# Designing a minibinder for the acetolactate synthase small subunit

The target is the small subunit of acetolactate synthase from Peptoniphilaceae, possibly a single domain of it, and the binder is a 92-residue minibinder.

Target sequence: MKNLSTINVFVHNNAGILTRISSIFSRRGFNIESINAAVSSDDNKTRIIATISEDPDMVRQVVNQIEKLEDVIDLEIMDNENFISREMLLVKLKIHSSDYLELNALTSLYKAKIIDYSSDNLFLEMTGYKNNLDDFLKIISKYQVEDVIRTGITGIKRN

Starting design: DEESEEERLRRSSIKVLEGLFELAKEYGITINAEDIRLLSPDFDAANFVSAPPDATIEELPDAIIVTTKTVQVIIYLDPETGDLVVSLRIKN

The predicted pose of the binder on its target:
């Protein structure tokens, strides 16, 4: 199993901050699974949430390096005790009309939503924890999955 | 003096995102940063995003999704905050 770590970095909106952060990951050869950046012009700050696949000790070294950057306000490694994490999934399915009843039942069971449809396409949305999304994708893999879009993990601190 | 404070703040926000746009460019996706602040009903993704021939570009009213064999990039406005959000996911 891969060791996944999600890092939540809060920074001032200065040019080059994302380049410096991403280059720290790249120079160490880390597998970046996702990076989300939400840029707020109201208070001139950005929240960056990056998910990487690497050994926890190496992740700690990178965290220490990023924390030293002048524009970094705060940095935390997210865990279930300190954060509520979410990820959104969008799926496009090619379907036959006979599939609709089963898919409607599956989406209800997994608390996914049908957000659009046509005579031969169905669009699903699901928001939840990464493992729940992975399980849903396994269940629906028996259908013709045309596209899968995942936002990557985001989260909010509990305390 | 011809530039409003709102335009100045948006330009500053776009400059923060340049690192993600540079990373996306390594995977063949070019994003015209000047037009990101203009997500609107009149927006045309073809003028905003250049991608490899095998890429899928999906336009939604408040989002643009670019998918290749190696990466997905999503650009959207957060409906709660109005923040510009860029999400990049690397496929392995």
């Amino acid at each position: 199993m891969k060791n996944l770590s999600t890092i939540n970095v809060f920074v001032h909106n200065n040019a080059g901050i994302l380049t410096r952060i991403s280059s720290i990951f790249s120079r160490r050869g880390f597998n970046i699974e996702s990076i989300n950046a939400a840029v707020s012009s109201d208070d001139n700050k950005t929240r960056i949430i990056a998910t990487i696949s690497e050994d926890p000790d190496m992740v700690r070294q990178v965290v220490n390096q990023i924390e030293k950057l002048e524009d970094v306000i705060d940095l935390e490694i997210m865990d279930n005790e300190n954060f509520i994490s979410r990820e959104m999934l969008l799926v496009k399915l090619k379907i036959h009309s006979s599939d609709y009843l089963e898919l409607n039942a599956l989406t209800s069971l997994y608390k996914a939503k049908i957000i659009d449809y046509s005579s031969d396409n169905l669009f699903l949305e699901m928001t939840g924890y990464k493992n729940n999304l992975d399980d849903f994708l396994k269940i629906i893999s028996k259908y013709q999955v045309e596209d899968v879009i995942r936002t990557g993990i985001t989260g909010i601190k509990r305390n | 003096d011809e530039e409003s404070e709102e335009e100045r703040l948006r330009r500053s926000s776009i400059k923060v995102l340049e690192g993600l746009f540079e990373l996306a460019k390594e995977y063949g996706i070019t994003i015209n940063a000047e037009d990101i602040r203009l997500l609107s009903p009149d927006f045309d993704a073809a003028n905003f995003v250049s991608a490899p021939p095998d890429a899928t570009i999906e336009e939604l009213p408040d989002a643009i999704i670019v998918t290749t064999k190696t990466v997905q990039v999503i650009i959207y406005l957060d409906p709660e905050t109005g923040d510009l959000v860029v999400s990049l996911r690397i496929k392995n």

All structures and binding effects here come from computation, and none has been measured.

The binder's fourth strand lies alongside a target strand, with binder Leu84, Val86, Leu88 and Ile90 making backbone hydrogen bonds to target Val39, Ala37, Ile35 and Glu33, respectively. The binder's first helix rests against target Ser41, Val39, Asn13, Leu18 and nearby residues. Binder Ile65, Gln72 and Ile74, on the second and third strands, gather around target Ile149.

Each variant is made from the running best, initially this design, and compared with it. Mutations always refer to the binder.

## The fourth strand and its neighbours

Someone claims that the V85S variant is a better binder than the running best. Do you agree or disagree?

Disagree; it is predicted to bind worse. Val85, on the binder's fourth strand, packs against target Ala38. Serine is smaller, polar and less inclined to form strands, so it may weaken both this nonpolar contact and the strand itself. The variant has no reliable bound structure in which to check that.

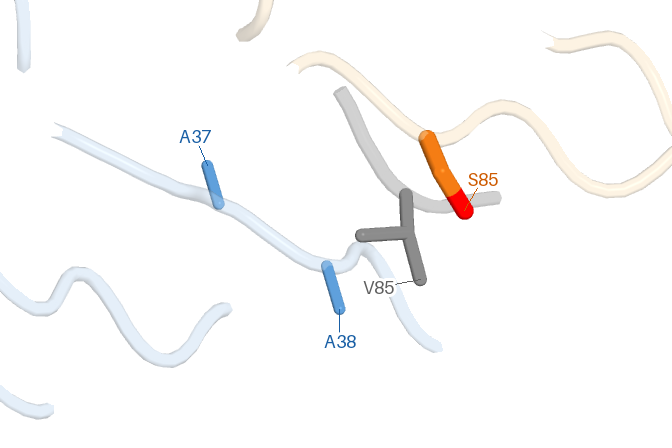
V85S is shown near target Ala37 and Ala38, with the old side chain gray, the new one orange and target residues blue. Throughout, dashed lines are the polar contacts of just the one model drawn; some don't hold up in repeat predictions, and the text doesn't count them.

Following L9S, L17S, D83E and V85I, how does the binder compare with the running best?

Its predicted binding is worse. On the binder's helix, Leu9 and Leu17 lie against target Ser41 and Val39, while on its fourth strand Asp83 meets target Val39 and Ser40, and Val85 meets Ala38. The serines remove nonpolar surface, and the strand mutations each add a carbon. The variant's placement is uncertain, and no single mutation can be blamed.

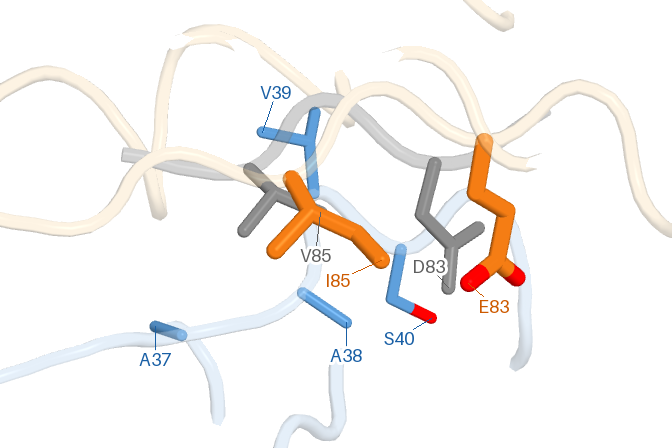
D83E and V85I appear beside target Ala37, Ala38, Val39 and Ser40.

Is binding to the target preserved in the D83M variant?

No, it is predicted to be reduced. Binder Asp83 sits against target Val39 and Ser40, near the end of the paired strands. Methionine is longer and uncharged, and the model cannot place the variant confidently. A short polar side chain may suit this spot better.

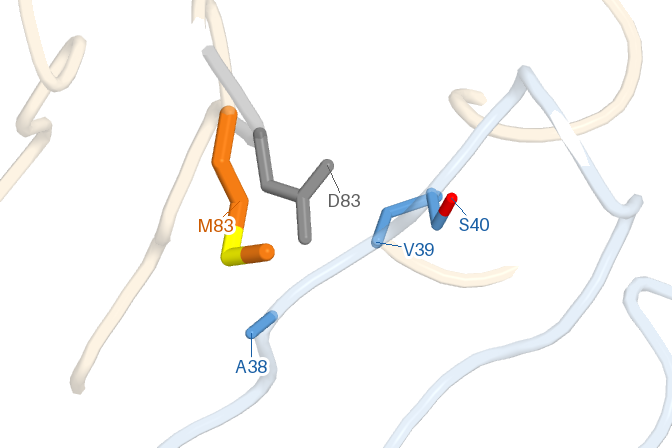
D83M is laid onto the earlier design's pose, near target Ala38, Val39 and Ser40.

Would V86M make the binder better?

Probably, yes, and the predicted gain is large. Binder residue 86, in the middle of the fourth strand, makes the same backbone hydrogen bond to target Ala37 before and after, so the contacts do not explain the gain. The longer, flexible methionine may fill nearby space more completely than valine. V86M is carried forward in the new running best.

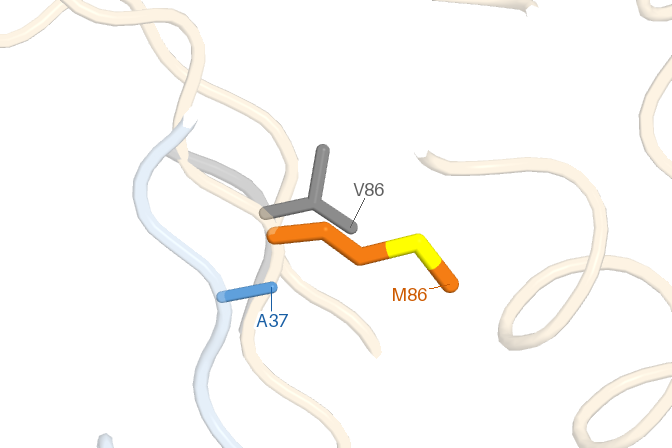
V86M is drawn with target Ala37.

Can you tell whether combining E18L, I65V, D83V and M86Q improves or worsens binding?

It worsens predicted binding by a wide margin, leaving no dependable model of the complex. Binder Glu18, on the helix, only grazes target Thr19, whereas binder Ile65 packs against target Ile149, Asp83 against Val39 and Ser40, and Met86 pairs with Ala37. Glutamine puts a polar group where methionine helped, which is a plausible cost, but the other mutations may contribute as well.

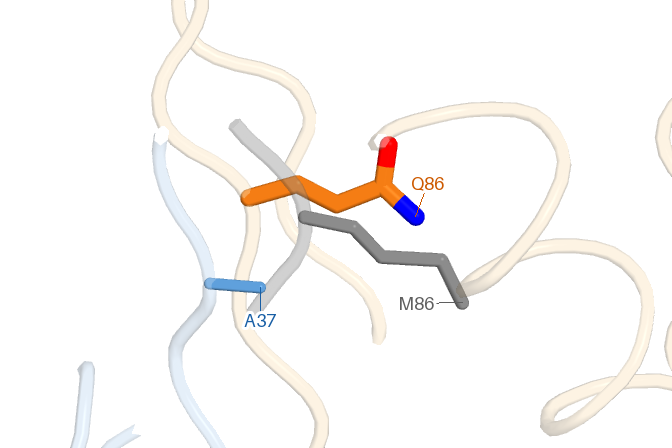
M86Q is seen next to target Ala37.

## Around target Ile149, Val39 and Ala37

In the computational model, does Q72D tighten or loosen the complex?

Neither; the modelled binding is about the same. Gln72, on the binder's third strand, hydrogen-bonds to the backbone of target Val148 and Arg150 and packs against Ile149. The shorter aspartate keeps the packing but loses those bonds, which suggests that they contribute little. The running best keeps Gln72.

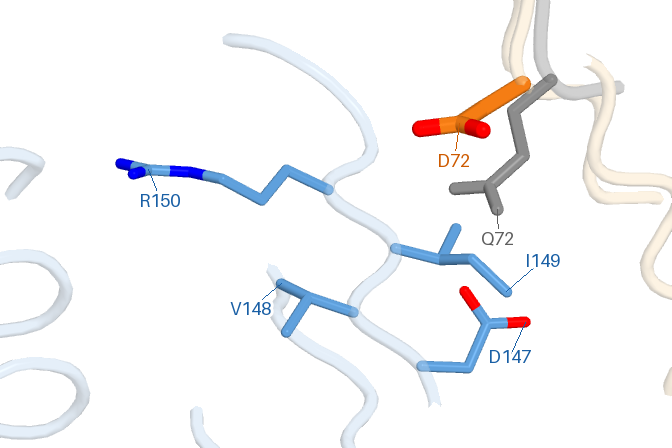
Q72D is shown among target Asp147, Val148, Ile149 and Arg150.

A classmate expects S13Q to bind better than the running best. Do you agree?

No, the predictions are about equal. Ser13, on the binder's helix, rests against target Val39. Glutamine retains that contact and reaches the backbone of Val39 with a hydrogen bond, while binder Thr81 and Asp83 gain hydrogen bonds to target Ser41. Such bonds may only repay the cost of shedding water. The mutation is not kept.

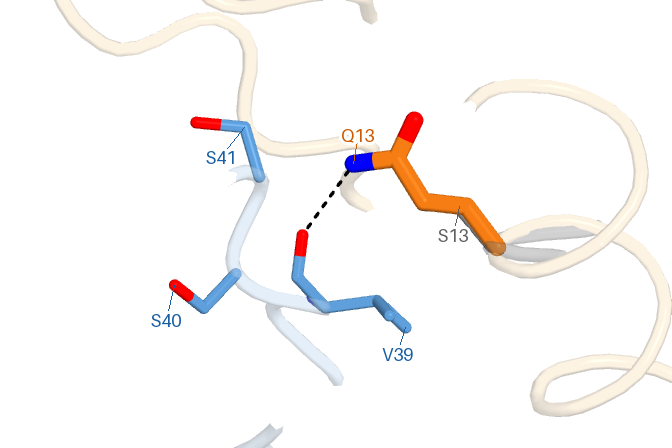
S13Q appears with target Val39, Ser40 and Ser41.

After L9I, how does binding compare with that of the running best?

It is predicted to be comparable. Leu9, early in the binder's helix, packs against target Ser41, whereas isoleucine, which branches closer to the backbone, only brushes it. Close packing here seems to matter little, and Leu9 stays.

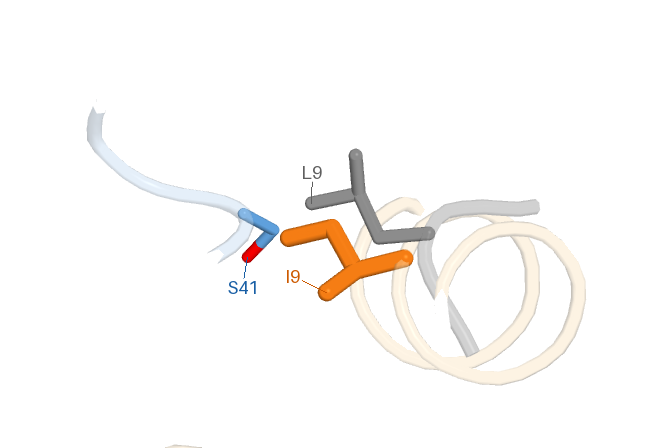
L9I is drawn beside target Ser41.

Does the M86F variant preserve binding to the target?

Yes, predicted binding is essentially preserved. Phenylalanine keeps the backbone hydrogen bond to target Ala37. Elsewhere, binder Val16 gains contact with target Leu18, and binder Ile90 loses its packing on target Ile32. Since both methionine and phenylalanine do well where valine did less well, position 86 appears to favor a larger hydrophobic side chain. Met86 remains in the running best.

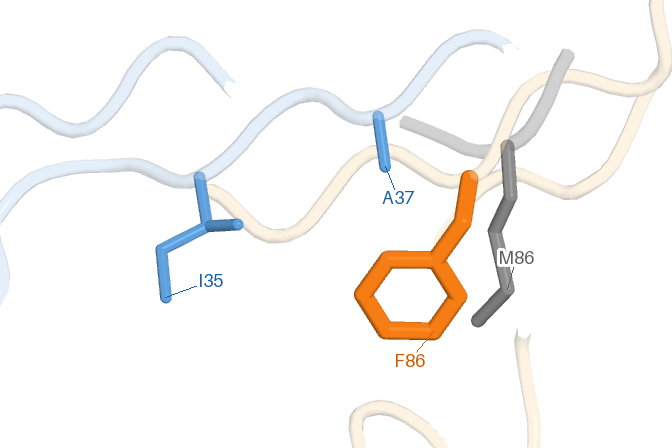
M86F is shown near target Ile35 and Ala37.

## The helix face and the binder's sheet

Would K15I, V16F, G19I and V85F together make the binder better?

Probably not; the prediction is far worse, and the variant finds no convincing position on the target. On the binder's helix, Lys15 lightly touches target Ala15, Val16 packs against Asn13 and Val39, and Gly19 skims Leu18, Thr19 and Ser22. Binder Val85 lies against target Ala38. Phenylalanines at 16 and 85 and isoleucine in place of glycine add considerable bulk, so crowding is plausible, though its source cannot be singled out.

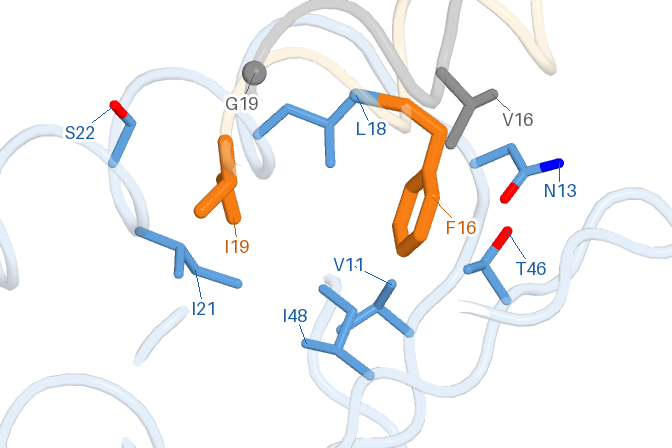
V16F and G19I are seen with target residues including Asn13, Leu18, Ser22 and Thr46.

Can you say whether T67S improves or worsens binding?

Neither; it looks neutral in the prediction. Thr67, on the binder's second strand, makes only glancing contact with target Asp147. Serine, which lacks threonine's methyl group, grazes both Asp147 and Ile149. Binder Glu58 also ceases to sit near the like-charged Asp147, but that apparent relief brings no clear benefit. The running best is unchanged.

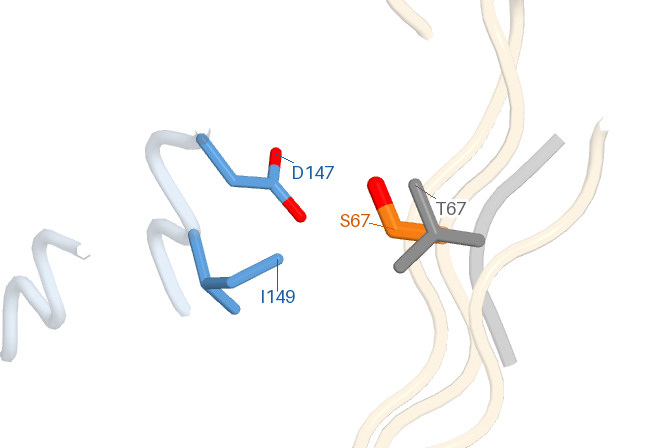
T67S appears beside target Asp147 and Ile149.

In the model, does L84W tighten or loosen the complex?

It greatly loosens the modelled complex. Leu84, on the binder's fourth strand, makes a backbone hydrogen bond with target Val39. Tryptophan has the same backbone groups, yet the variant cannot be placed with confidence. Its large, rigid ring system may not fit while the strands remain paired.

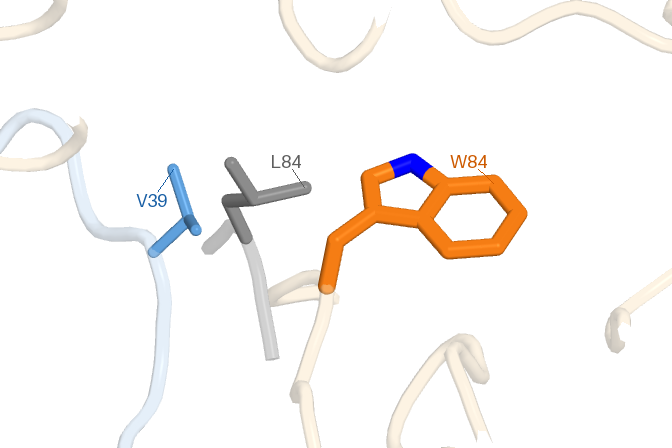
L84W is drawn with target Val39.

Someone claims that combining P61D, T67S, Q72D and I90V gives a better binder than the running best. Agree or disagree?

Agree; it is predicted to bind better. Binder residue 61, in a loop, has no lasting target contact as either proline or aspartate. Ser67 now packs against target Ile149, where threonine only grazed Asp147. Asp72 also packs against Ile149 and keeps a hydrogen bond to the backbone of Arg150, losing the one to Val148. Val90, on the fourth strand, retains the packing on target Ile32 and the backbone bond to Glu33, but no longer packs against Glu33.

In addition, binder Arg89 gains contact with target Thr151, and binder Glu58 is no longer close to target Asp147. T67S and Q72D were each neutral alone, so the gain may come from P61D, I90V or the combination. All four mutations enter the new running best.

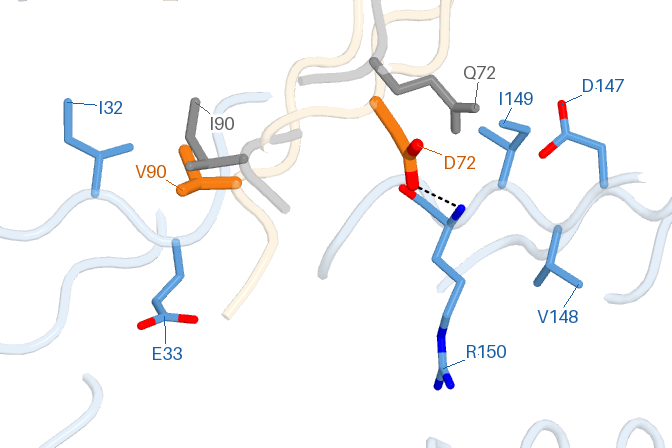
Q72D and I90V are shown with target Ile32, Glu33 and Asp147 through Arg150.

## The flanks of the strand pairing

Following L20I, D72E, D83Y and L84V, how does the binder compare with the running best?

Its predicted binding is far worse, with no trustworthy bound arrangement. Leu20, on the binder's helix, packs against target Leu18 and Ile35, and binder Asp72 contacts target Ile149 and Arg150. Binder Asp83 and Leu84 both meet target Val39. Isoleucine and valine reshape the leucine sites, glutamate extends the acid's reach, and tyrosine replaces a short polar group with a ring. Any of these could disturb the fit.

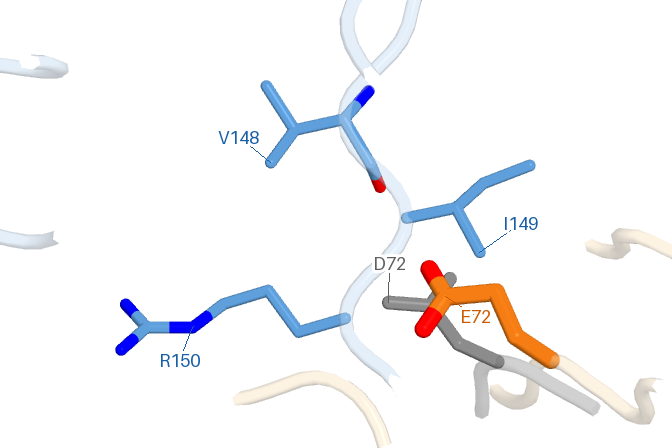
D72E appears near target Val148, Ile149 and Arg150.

Is binding preserved when S13Q is made in the current running best?

Yes, the predicted binding is essentially the same. Like serine, binder Gln13 packs against target Val39, and it again adds a hydrogen bond to that residue's backbone. The bonds from binder Thr81 and Asp83 to target Ser41 also return. Extra polar contacts at this edge thus show no net benefit in either background, and Ser13 stays.

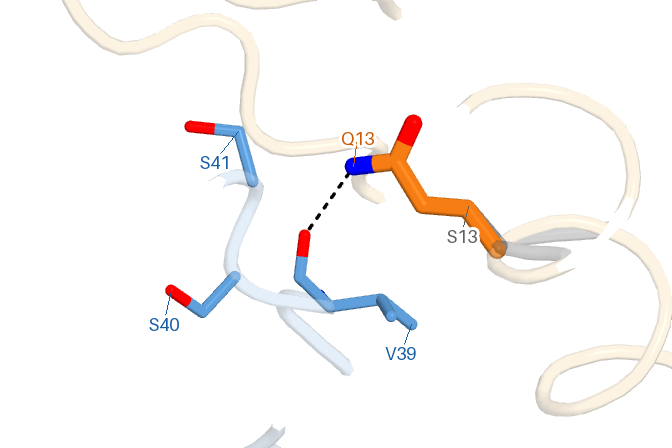
S13Q is seen beside target Val39, Ser40 and Ser41.

Would G19L, S67Y, D83L and L88S make the binder better?

Probably not; it looks far worse in the model, which cannot settle on a complex. Binder Gly19 lies just within reach of target Leu18, Thr19 and Ser22, and binder Ser67 packs against target Ile149, so leucine and tyrosine may crowd these sites. D83L removes the short acid beside target Val39 and Ser40. L88S strips hydrophobic bulk from the residue paired with target Ile35. Their separate effects remain unknown.

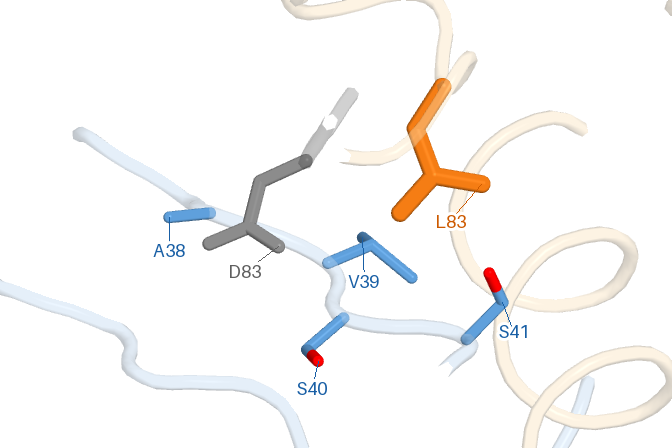
D83L is laid onto the earlier design's pose, with target Ala38 through Ser41.

Can you tell whether L9I improves or worsens binding in the current running best?

Neither; the predicted effect is neutral again. The packing of binder Leu9 against target Ser41 becomes a light touch with isoleucine. This end of the helix seems to accept either shape, and Leu9 is retained.

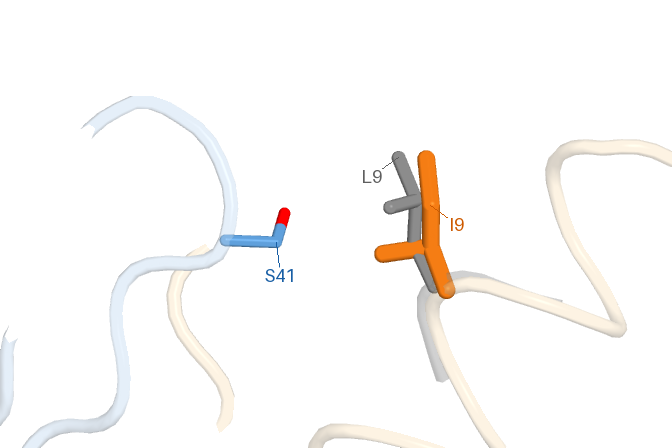
L9I is shown next to target Ser41.

## What this target wants from a binder

The best design overall carries P61D, T67S, Q72D, V86M and I90V, and its predicted binding is far better than that of the starting design.

Final design: DEESEEERLRRSSIKVLEGLFELAKEYGITINAEDIRLLSPDFDAANFVSAPPDATIEELDDAIIVSTKTVDVIIYLDPETGDLVMSLRVKN

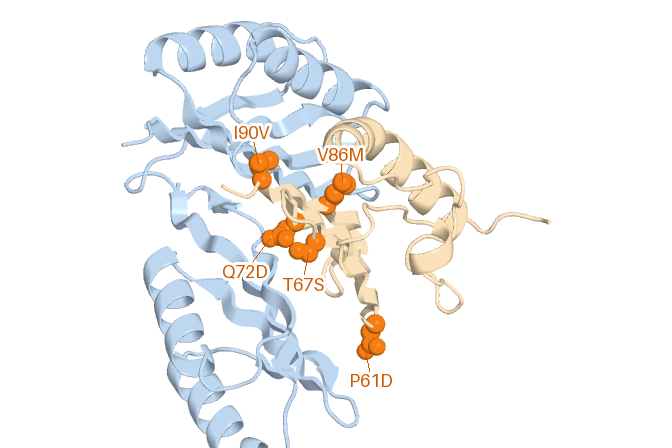
The whole final complex shows the target in pale blue and the binder in pale orange, with side chains that differ from the start as orange spheres.

The predictions favor a binder strand whose residues 84, 86, 88 and 90 pair through the backbone with target Val39, Ala37, Ile35 and Glu33. Side chains along it still matter. The clearest preference is for a large hydrophobic residue at 86, either methionine or phenylalanine. Leucine is favored over tryptophan at 84, valine over serine at 85, and aspartate over methionine at 83. Every variant that replaced Asp83 fared worse, although most carried other mutations too.

Beside that strand, the modelled complex uses hydrophobic helix residues, with binder Val16 and Leu17 against target Val39, Leu20 against Leu18 and Ile35, and Leu23 against Ile32. Binder Ile65, Ser67, Asp72 and Ile74 surround target Ile149. Serine at 67 and aspartate at 72 are tolerated alone, and accompany a predicted gain when combined with Asp61 and Val90.

The predictions argue against a bulky ring at 84 and, less certainly because those mutations came in groups, against added bulk at 16, 19 and 67. Positions 9 and 13 accept the alternatives tried, but extra hydrogen bonds near target Val39 and Ser41 bring no predicted advantage.